The starting design was an 87-residue minibinder that lay against its target, a CYTH domain-containing protein from Actinomycetes, by pairing two of its strands with target strands.

Target sequence: MDSAIEVERKRQLPDDGRQLALLLGELGWKPTHPLTEVDTYYSRPDIDYMATVECLRVRRRGDFAEITYKPPSTAVTHSANGVISKQETNVHLDSASQAALADQLLEYIGMRPLVRVEKNRTTYHHPTQPGVTVSIDMVAGVGAFVETEVISTDVTLATLKVEQTENQLGITDLPPVDLPYRDLALTRAPA

Starting binder sequence: SDVAVFLDGLIFRLRTPAELRRRGRSDDDDDPAGRRRSRPGDAEFLRRLRARVRRQLRAYRRAGDDPEAVEDLEALLRFLEAQLRRL

Folding the sequences together gives this model.
């Protein structure tokens, strides 16, 4: 098995994604079971992790649970030059029930909850288009989004396939999203 | 690979065979940015992507504080150069 390139783009949907889901079905795309993922992000009381571009998070998805820390980005790694690289430390927990204990531990040692992101994702595959997925994300309090992803050994074909798929789905005029859901939740969440 | 390269509103990541088998994911807390307007073409797009990877590789080598990113960018560069040779 060789390495492959993953090419993707995310766009904001103007509604809850129901119309797009119907179109996907009409075009023969098959959904997987929806998955709900909940991320609780933390910051220090004296240091704003949004400003330092750090990440401390507890994640739950079904029975999966994990704590992640990503250290500050350097000027070299910032997107102004079009590349992001971050080291990360992941601690896998035995079960989702331990996520609440992880949250409690972080709060006890002085971390402050920053934002909670709850995302429900349905991913669609097409039987005749291996390596292509379309996902509809419903992010509580934030909105709905579509992500088109192609995995291929050929960069040009992958890029073209993203564009062709978006065109077939009628989403090429929808605004691209260039912020993480954490950032969107902070700007769009009710006070 | 933890390296993501942005060009023309697209995100590119090189995946190793091990990463493809693992399937673990979700990177919504990454800090992407980038603006584009050019449409992808065959050789021209690949050359632009290669140029961006080369520029970042030089910067990471100069900084010297993230050898894993250097290795990932080198692998991506080799992958892109192989694609260009086929054109």
């Amino acid at each position: 098995m060789d390495s492959a390139i993953e090419v993707e783009r995310k766009r904001q949907l103007p509604d809850d994604g129901r119309q797009l889901a119907l179109l996907l079905g009409e075009l023969g795309w098959k959904p997987t079971h929806p998955l709900t993922e909940v991320d609780t992000y933390y910051s220090r009381p004296d240091i704003d992790y949004m400003a330092t571009v750090e990440c401390l998070r507890v994640r739950r998805r079904g029975d999966f649970a994990e704590i992640t820390y990503k250290p500050p980005s350097t000027a070299v790694t910032h997107s102004a030059n079009g590349v992001i690289s971050k080291q990360e430390t992941n601690v896998h927990l035995d079960s989702a029930s331990q996520a609440a204990l992880a949250d409690q531990l972080l709060e006890y040692i002085g971390m402050r909850p920053l934002v909670r992101v709850e995302k429900n994702r349905t991913t669609y595959h097409h039987p005749t288009q291996p390596g292509v997925t379309v996902s509809i994300d419903m992010v509580a309090g934030v909105g709905a989004f579509v992500e088109t992803e192609v995995i291929s050994t050929d960069v040009t074909l992958a890029t073209l396939k993203v564009e062709q798929t978006e065109n077939q789905l009628g989403i090429t005029d929808l605004p691209p999203v260039d912020l993480p859901y954490r950032d969107l939740a902070l700007t769009r969440a009710p006070a | 690979s933890d390296v993501a390269v942005f060009l023309d509103g697209l995100i590119f990541r090189l995946r190793t065979p091990a990463e493809l088998r693992r399937r673990g994911r979700s990177d919504d807390d990454d800090d992407p940015a980038g603006r584009r307007r050019s449409r992808p073409g065959d050789a021209e797009f690949l050359r632009r992507l290669r140029a961006r990877v080369r520029r970042q590789l030089r910067a990471y080598r100069r900084a010297g504080d993230d050898p894993e990113a250097v290795e990932d960018l080198e692998a991506l560069l080799r992958f892109l150069e192989a694609q260009l040779r086929r054109l």

The binder's first strand made backbone hydrogen bonds with target Gly82 and Ile84, and its second with target Ala4, Glu6 and Glu8. Its helices covered the target's N-terminus and the area around Val155, while its loop residues Asp28 to Asp30 formed salt bridges with target Lys119, Arg57 and Lys70. All structures and outcomes here were computed, and none was measured.

The first design, with phenylalanine in place of Leu76, was expected to be a far weaker binder than the start. This third-helix leucine had only grazed target Ile5, and the variant could not be placed reliably. The larger ring may have disturbed the binder's own packing.

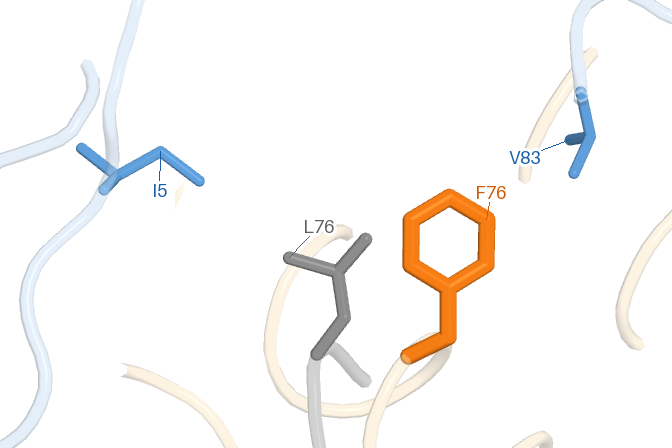
Phenylalanine (orange) in place of Leu76 (gray), overlaid on the earlier pose, with target Ile5 and Val83 in blue. Dashes in these pictures mark polar contacts in a single prediction; some don't hold up in repeat predictions, and the text doesn't count them.

Valine in place of Asp2, arginine in place of Ile11 and aspartate in place of Gln83 together sent computed binding down. Val2 gained a backbone hydrogen bond with target Lys86. Arg11 formed a salt bridge with target Glu8, but binder Arg13 lost its own. In the third helix, Asp83 brought a negative charge near target Asp154, a possible cost that was not tested separately.

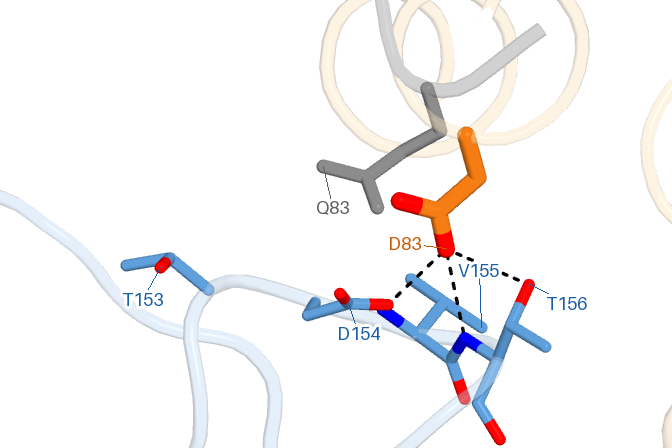
Aspartate in place of Gln83, with target Thr153, Asp154, Val155 and Thr156.

Alanine in place of Asp31 was superior by the score, and this design replaced the start as the incumbent, the best so far. The loop aspartate had brushed target Ile84 and Pro180, whereas the alanine lay lightly against target Ile151 to Thr153. Binder Arg23 gained a salt bridge with target Glu149, and binder Asp66 met target Gln87. Removing the charge probably let the loop settle elsewhere, since the alanine itself touched little.

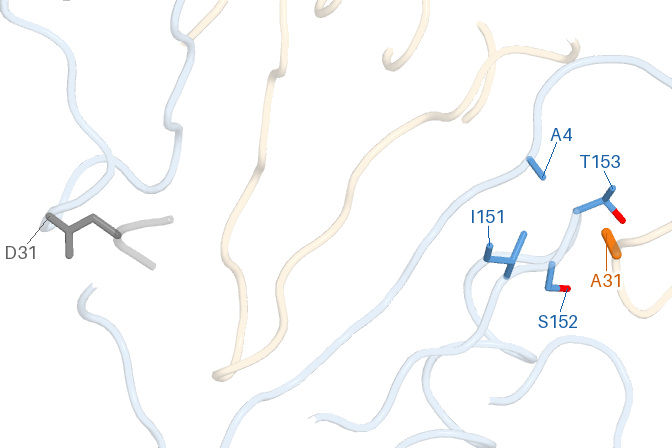
Alanine in place of Asp31, with the old binder overlaid on the new pose, near target Ala4 and Ile151 to Thr153.

With valine in place of Asp30, the modelled interaction got stronger, and the substitution was kept alongside Ala31. In the incumbent, the aspartate had hardly reached target Gly131. Valine packed against target Ile151 and Ser152, suggesting that this strand surface suited a nonpolar side chain better than a carboxylate.

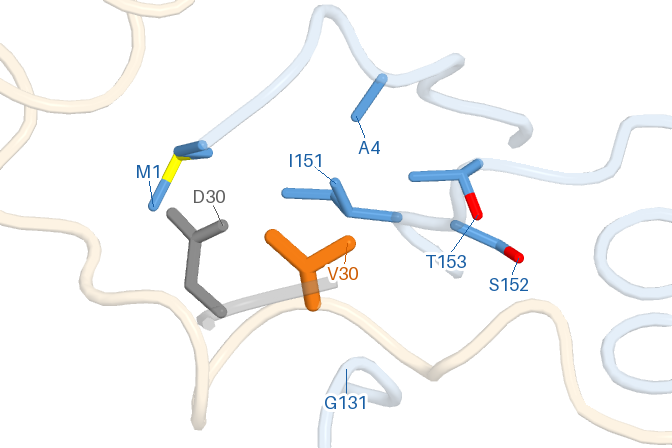
Valine in place of Asp30, with target Gly131, Ile151 and Ser152.

A design with arginine in place of Leu20, leucine in place of Phe45 and isoleucine in place of Gln83 was far inferior by the score. Leu20 had rested on target Met1 and Phe45 on target Thr159. Gln83 had hydrogen-bonded to the backbone of target Thr153 and Val155, which an isoleucine side chain cannot do. No dependable pose emerged, and the loss could not be assigned to one substitution.

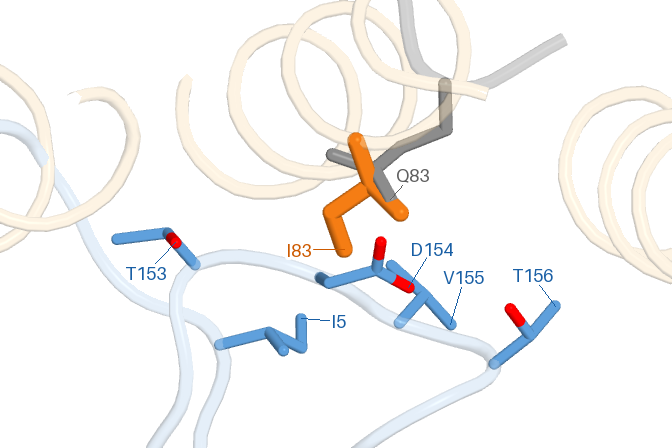
Isoleucine in place of Gln83, overlaid on the earlier pose, with target Ile5 and Thr153 to Thr156.

Glutamine in place of Leu10, phenylalanine in place of Leu20 and threonine in place of Ala33 took computed binding sharply down. On the second strand, Gln10 hydrogen-bonded to target Thr159 but lacked leucine's contact with target Val162. Phe20 lay on target Ala4 instead of Met1, while loop position 33 remained peripheral. Lost nonpolar packing at either leucine could have been responsible.

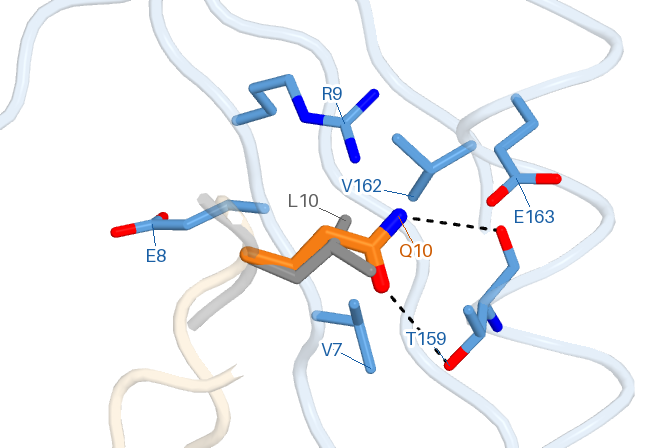
Glutamine in place of Leu10, with target Val7, Arg9, Thr159 and Val162.

Phenylalanine in place of Leu76, now on the incumbent carrying Val30 and Ala31, was again expected to hurt badly. Leucine's faint touch on target Ile5 gave way to no consistent contact, and the binder shifted. Its Ile11 stopped packing against target Glu8, and its Asp66 lost a hydrogen bond to target Ser85. Both attempts suggested too little room for a ring.

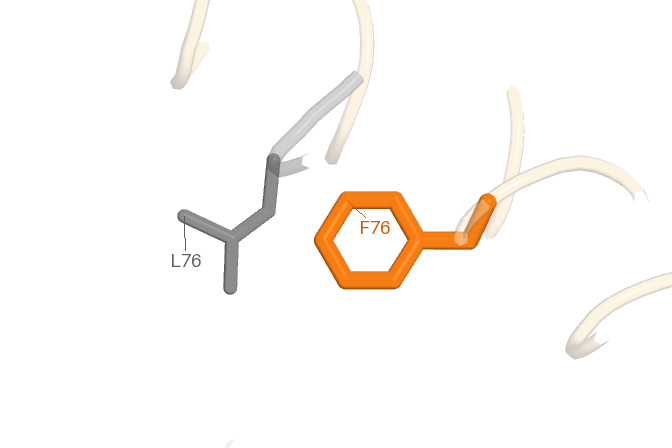
Phenylalanine in place of Leu76, with the old binder overlaid on the new pose and no target residue near enough to draw.

Glycine in place of Arg39 made the modelled interaction much weaker. This loop arginine had only skimmed target Leu160, so its contacts did not explain why the variant's placement became uncertain. Glycine may have made the loop too flexible.

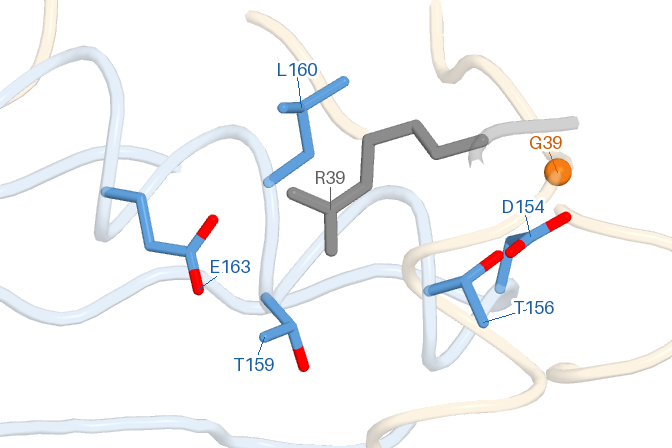
Glycine in place of Arg39, overlaid on the earlier pose, with target Thr159, Leu160 and Glu163.

The design with leucine in place of Phe79 was expected to be a much weaker binder. From the third helix, the ring had spanned target Ile5, Thr153 and Val155. Leucine no longer reached Val155, and the pose moved, costing binder Arg25 its salt bridge with target Glu149. This patch apparently needed a broader side chain.

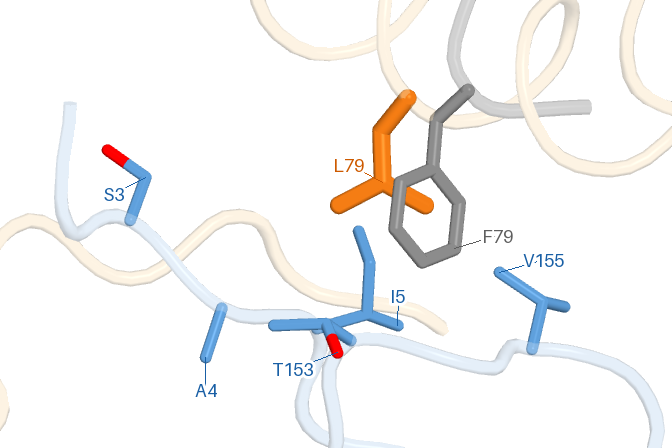
Leucine in place of Phe79, with target Ile5, Thr153 and Val155.

With leucine in place of Ser26, tyrosine in place of Asp29 and threonine in place of Ala69, computed binding went up, and all three passed into the incumbent. Leu26 packed against target Met1, which serine had scarcely reached. Tyr29 covered target Met1 and Ile151, giving up a backbone hydrogen bond with target Gly131, although binder Asp28 gained a bond there. In the third helix, Thr69 turned a marginal contact with target Ser85 into packing and a hydrogen bond. Either the added nonpolar cover or the new hydroxyl could have helped.

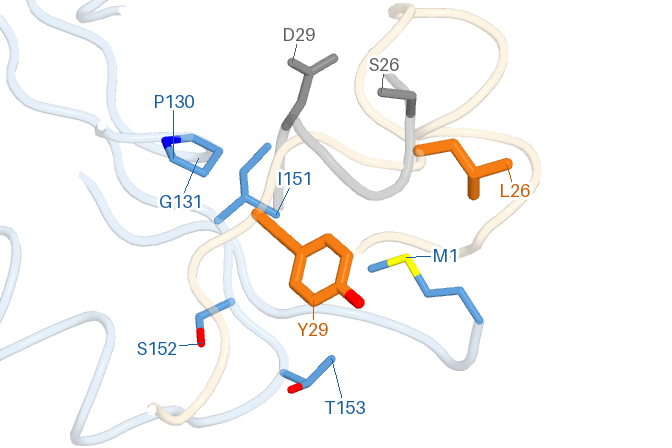
Tyrosine in place of Asp29 and leucine in place of Ser26, with the old binder overlaid on the new pose, near target Met1, Gly131 and Ile151.

Aspartate in place of Leu14 was far inferior by the score. The leucine had packed against target Ser3 from the second strand, and the variant had no trustworthy pose. Aspartate is costly to bury and poorly suited to strands, so it may have undermined the pairing.

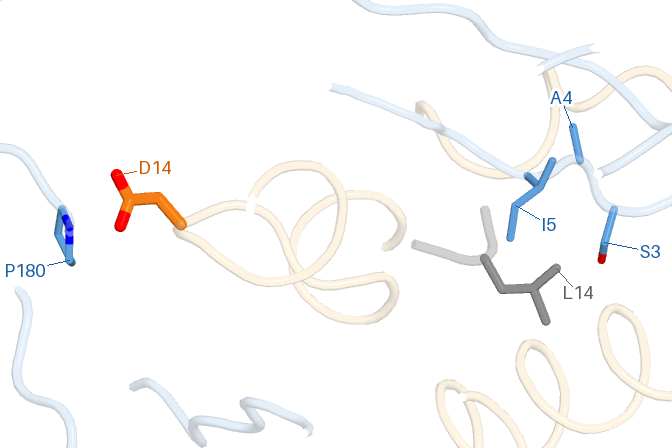
Aspartate in place of Leu14, overlaid on the earlier pose, with target Ser3, Ala4 and Ile5.

Phenylalanine in place of Leu20, this time alone, was expected to hurt greatly. The first-helix leucine had fitted against target Met1 and Ile151, whereas the variant could not be positioned with confidence. Since both residues are nonpolar, size or shape probably mattered, consistent with the earlier designs carrying arginine or phenylalanine here.

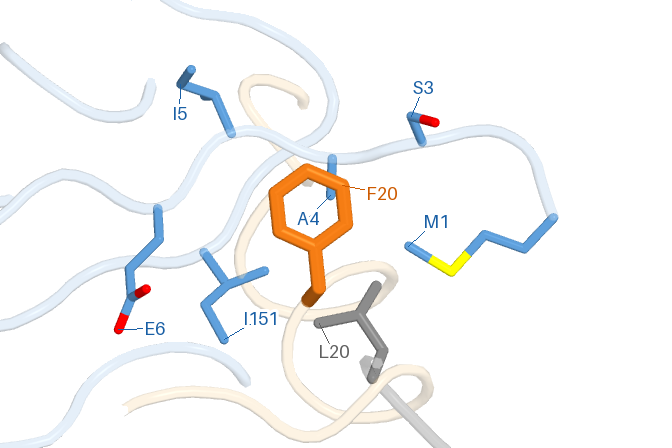
Phenylalanine in place of Leu20, overlaid on the earlier pose, with target Met1, Ala4 and Ile151.

With leucine in place of Val3, the modelled interaction got far weaker. Valine had made only glancing contact with target Val83 to Ser85, too little to explain the loss of a reliable pose. Its branching near the backbone may have steadied the first strand.

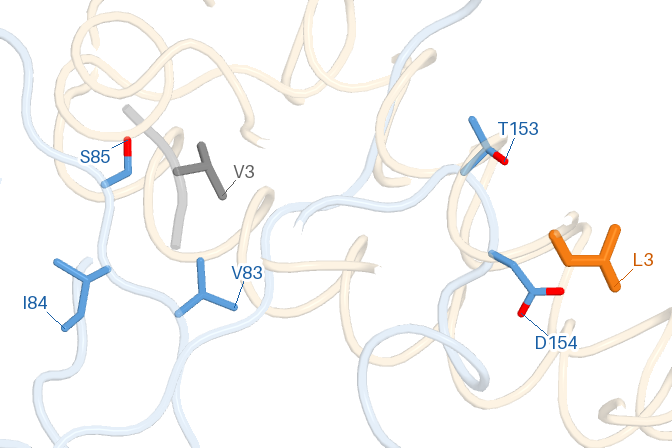
Leucine in place of Val3, overlaid on the earlier pose, with target Val83, Ile84 and Ser85.

Tyrosine in place of Glu68 left computed binding essentially unchanged, and the incumbent stayed. Both side chains merely brushed target Gln87 from the third helix. Hydrogen bonds appeared elsewhere, including one between binder Tyr60 and target Ser85, without a clear benefit.

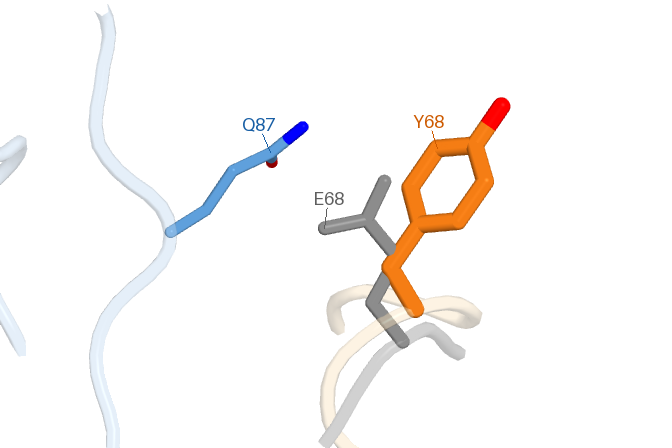
Tyrosine in place of Glu68, with target Gln87.

Tyrosine in place of Pro17 gave a design expected to be a far weaker binder. The proline had sat against target Asp2, and the variant's position was unresolved. A bulky ring may have crowded the target's N-terminus, or the first helix may have needed proline's rigidity.

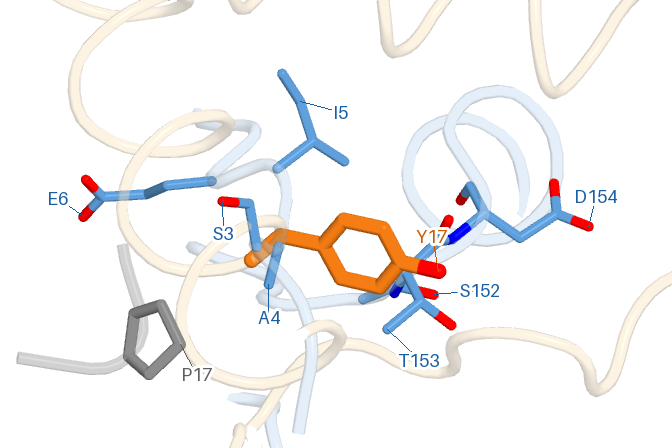
Tyrosine in place of Pro17, overlaid on the earlier pose, with target Ser3 to Glu6 and Ser152 to Asp154.

Glutamine in place of Ser1, isoleucine in place of Arg15 and alanine in place of Phe79 drove computed binding steeply down. Binder position 1 stayed at the fringe. Ile15 kept the backbone bond with target Ala4 but lost the salt bridge with target Glu6, which binder Arg13 took up. Ala79 retained only a trace of contact with target Ile5. That loss agreed with the result for Leu79, although this design did not isolate it.

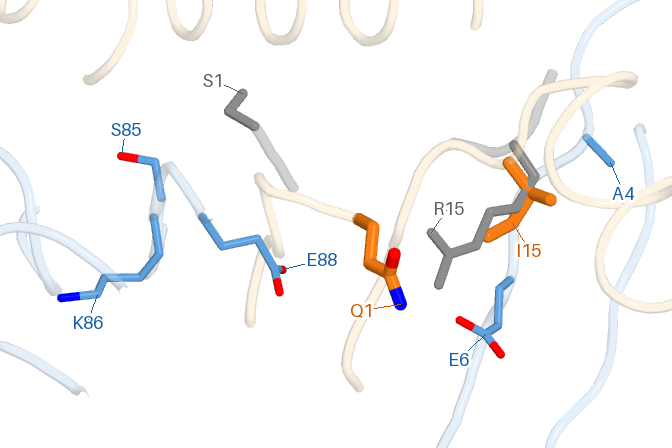
Isoleucine in place of Arg15 and glutamine in place of Ser1, with target Ala4, Glu6, Ser85, Lys86 and Glu88.

The best design overall carried Leu26, Tyr29, Val30, Ala31 and Thr69. It was far superior to the start by the score, and its interface was predicted with confidence.

Final binder sequence: SDVAVFLDGLIFRLRTPAELRRRGRLDDYVAPAGRRRSRPGDAEFLRRLRARVRRQLRAYRRAGDDPETVEDLEALLRFLEAQLRRL

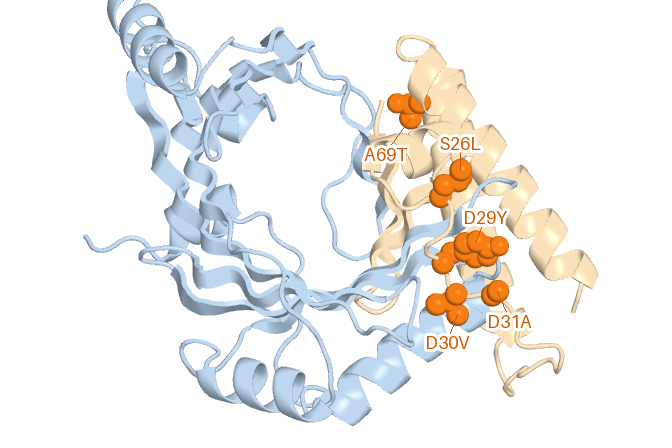
The final complex, with the target pale blue, the binder pale orange and side chains that differ from the start as orange spheres.

The predictions favored a binder that paired with both target strands, through the backbones of its residues 4, 6, 11, 13 and 15, and covered the neighboring nonpolar surface. Single substitutions supported leucine at 14 against target Ser3, leucine at 20 against target Met1 and Ile151, and phenylalanine at 79 across target Ile5 and Val155. In the loop near target Ile151, valine at 30 and alanine at 31 were preferred to aspartate, while Leu26, Tyr29 and Thr69 were favored as a group. Evidence for a nonpolar Leu10, a positive Arg15 beside target Glu6 and a neutral, hydrogen-bonding Gln83 near target Asp154 came only from contacts and combined substitutions.

The predictions disfavored phenylalanine at binder positions 20 and 76, aspartate at 14, tyrosine at 17 and smaller side chains at 79. They also favored keeping Val3 and Arg39, where sparse contact with the target had not meant that a residue could be freely replaced.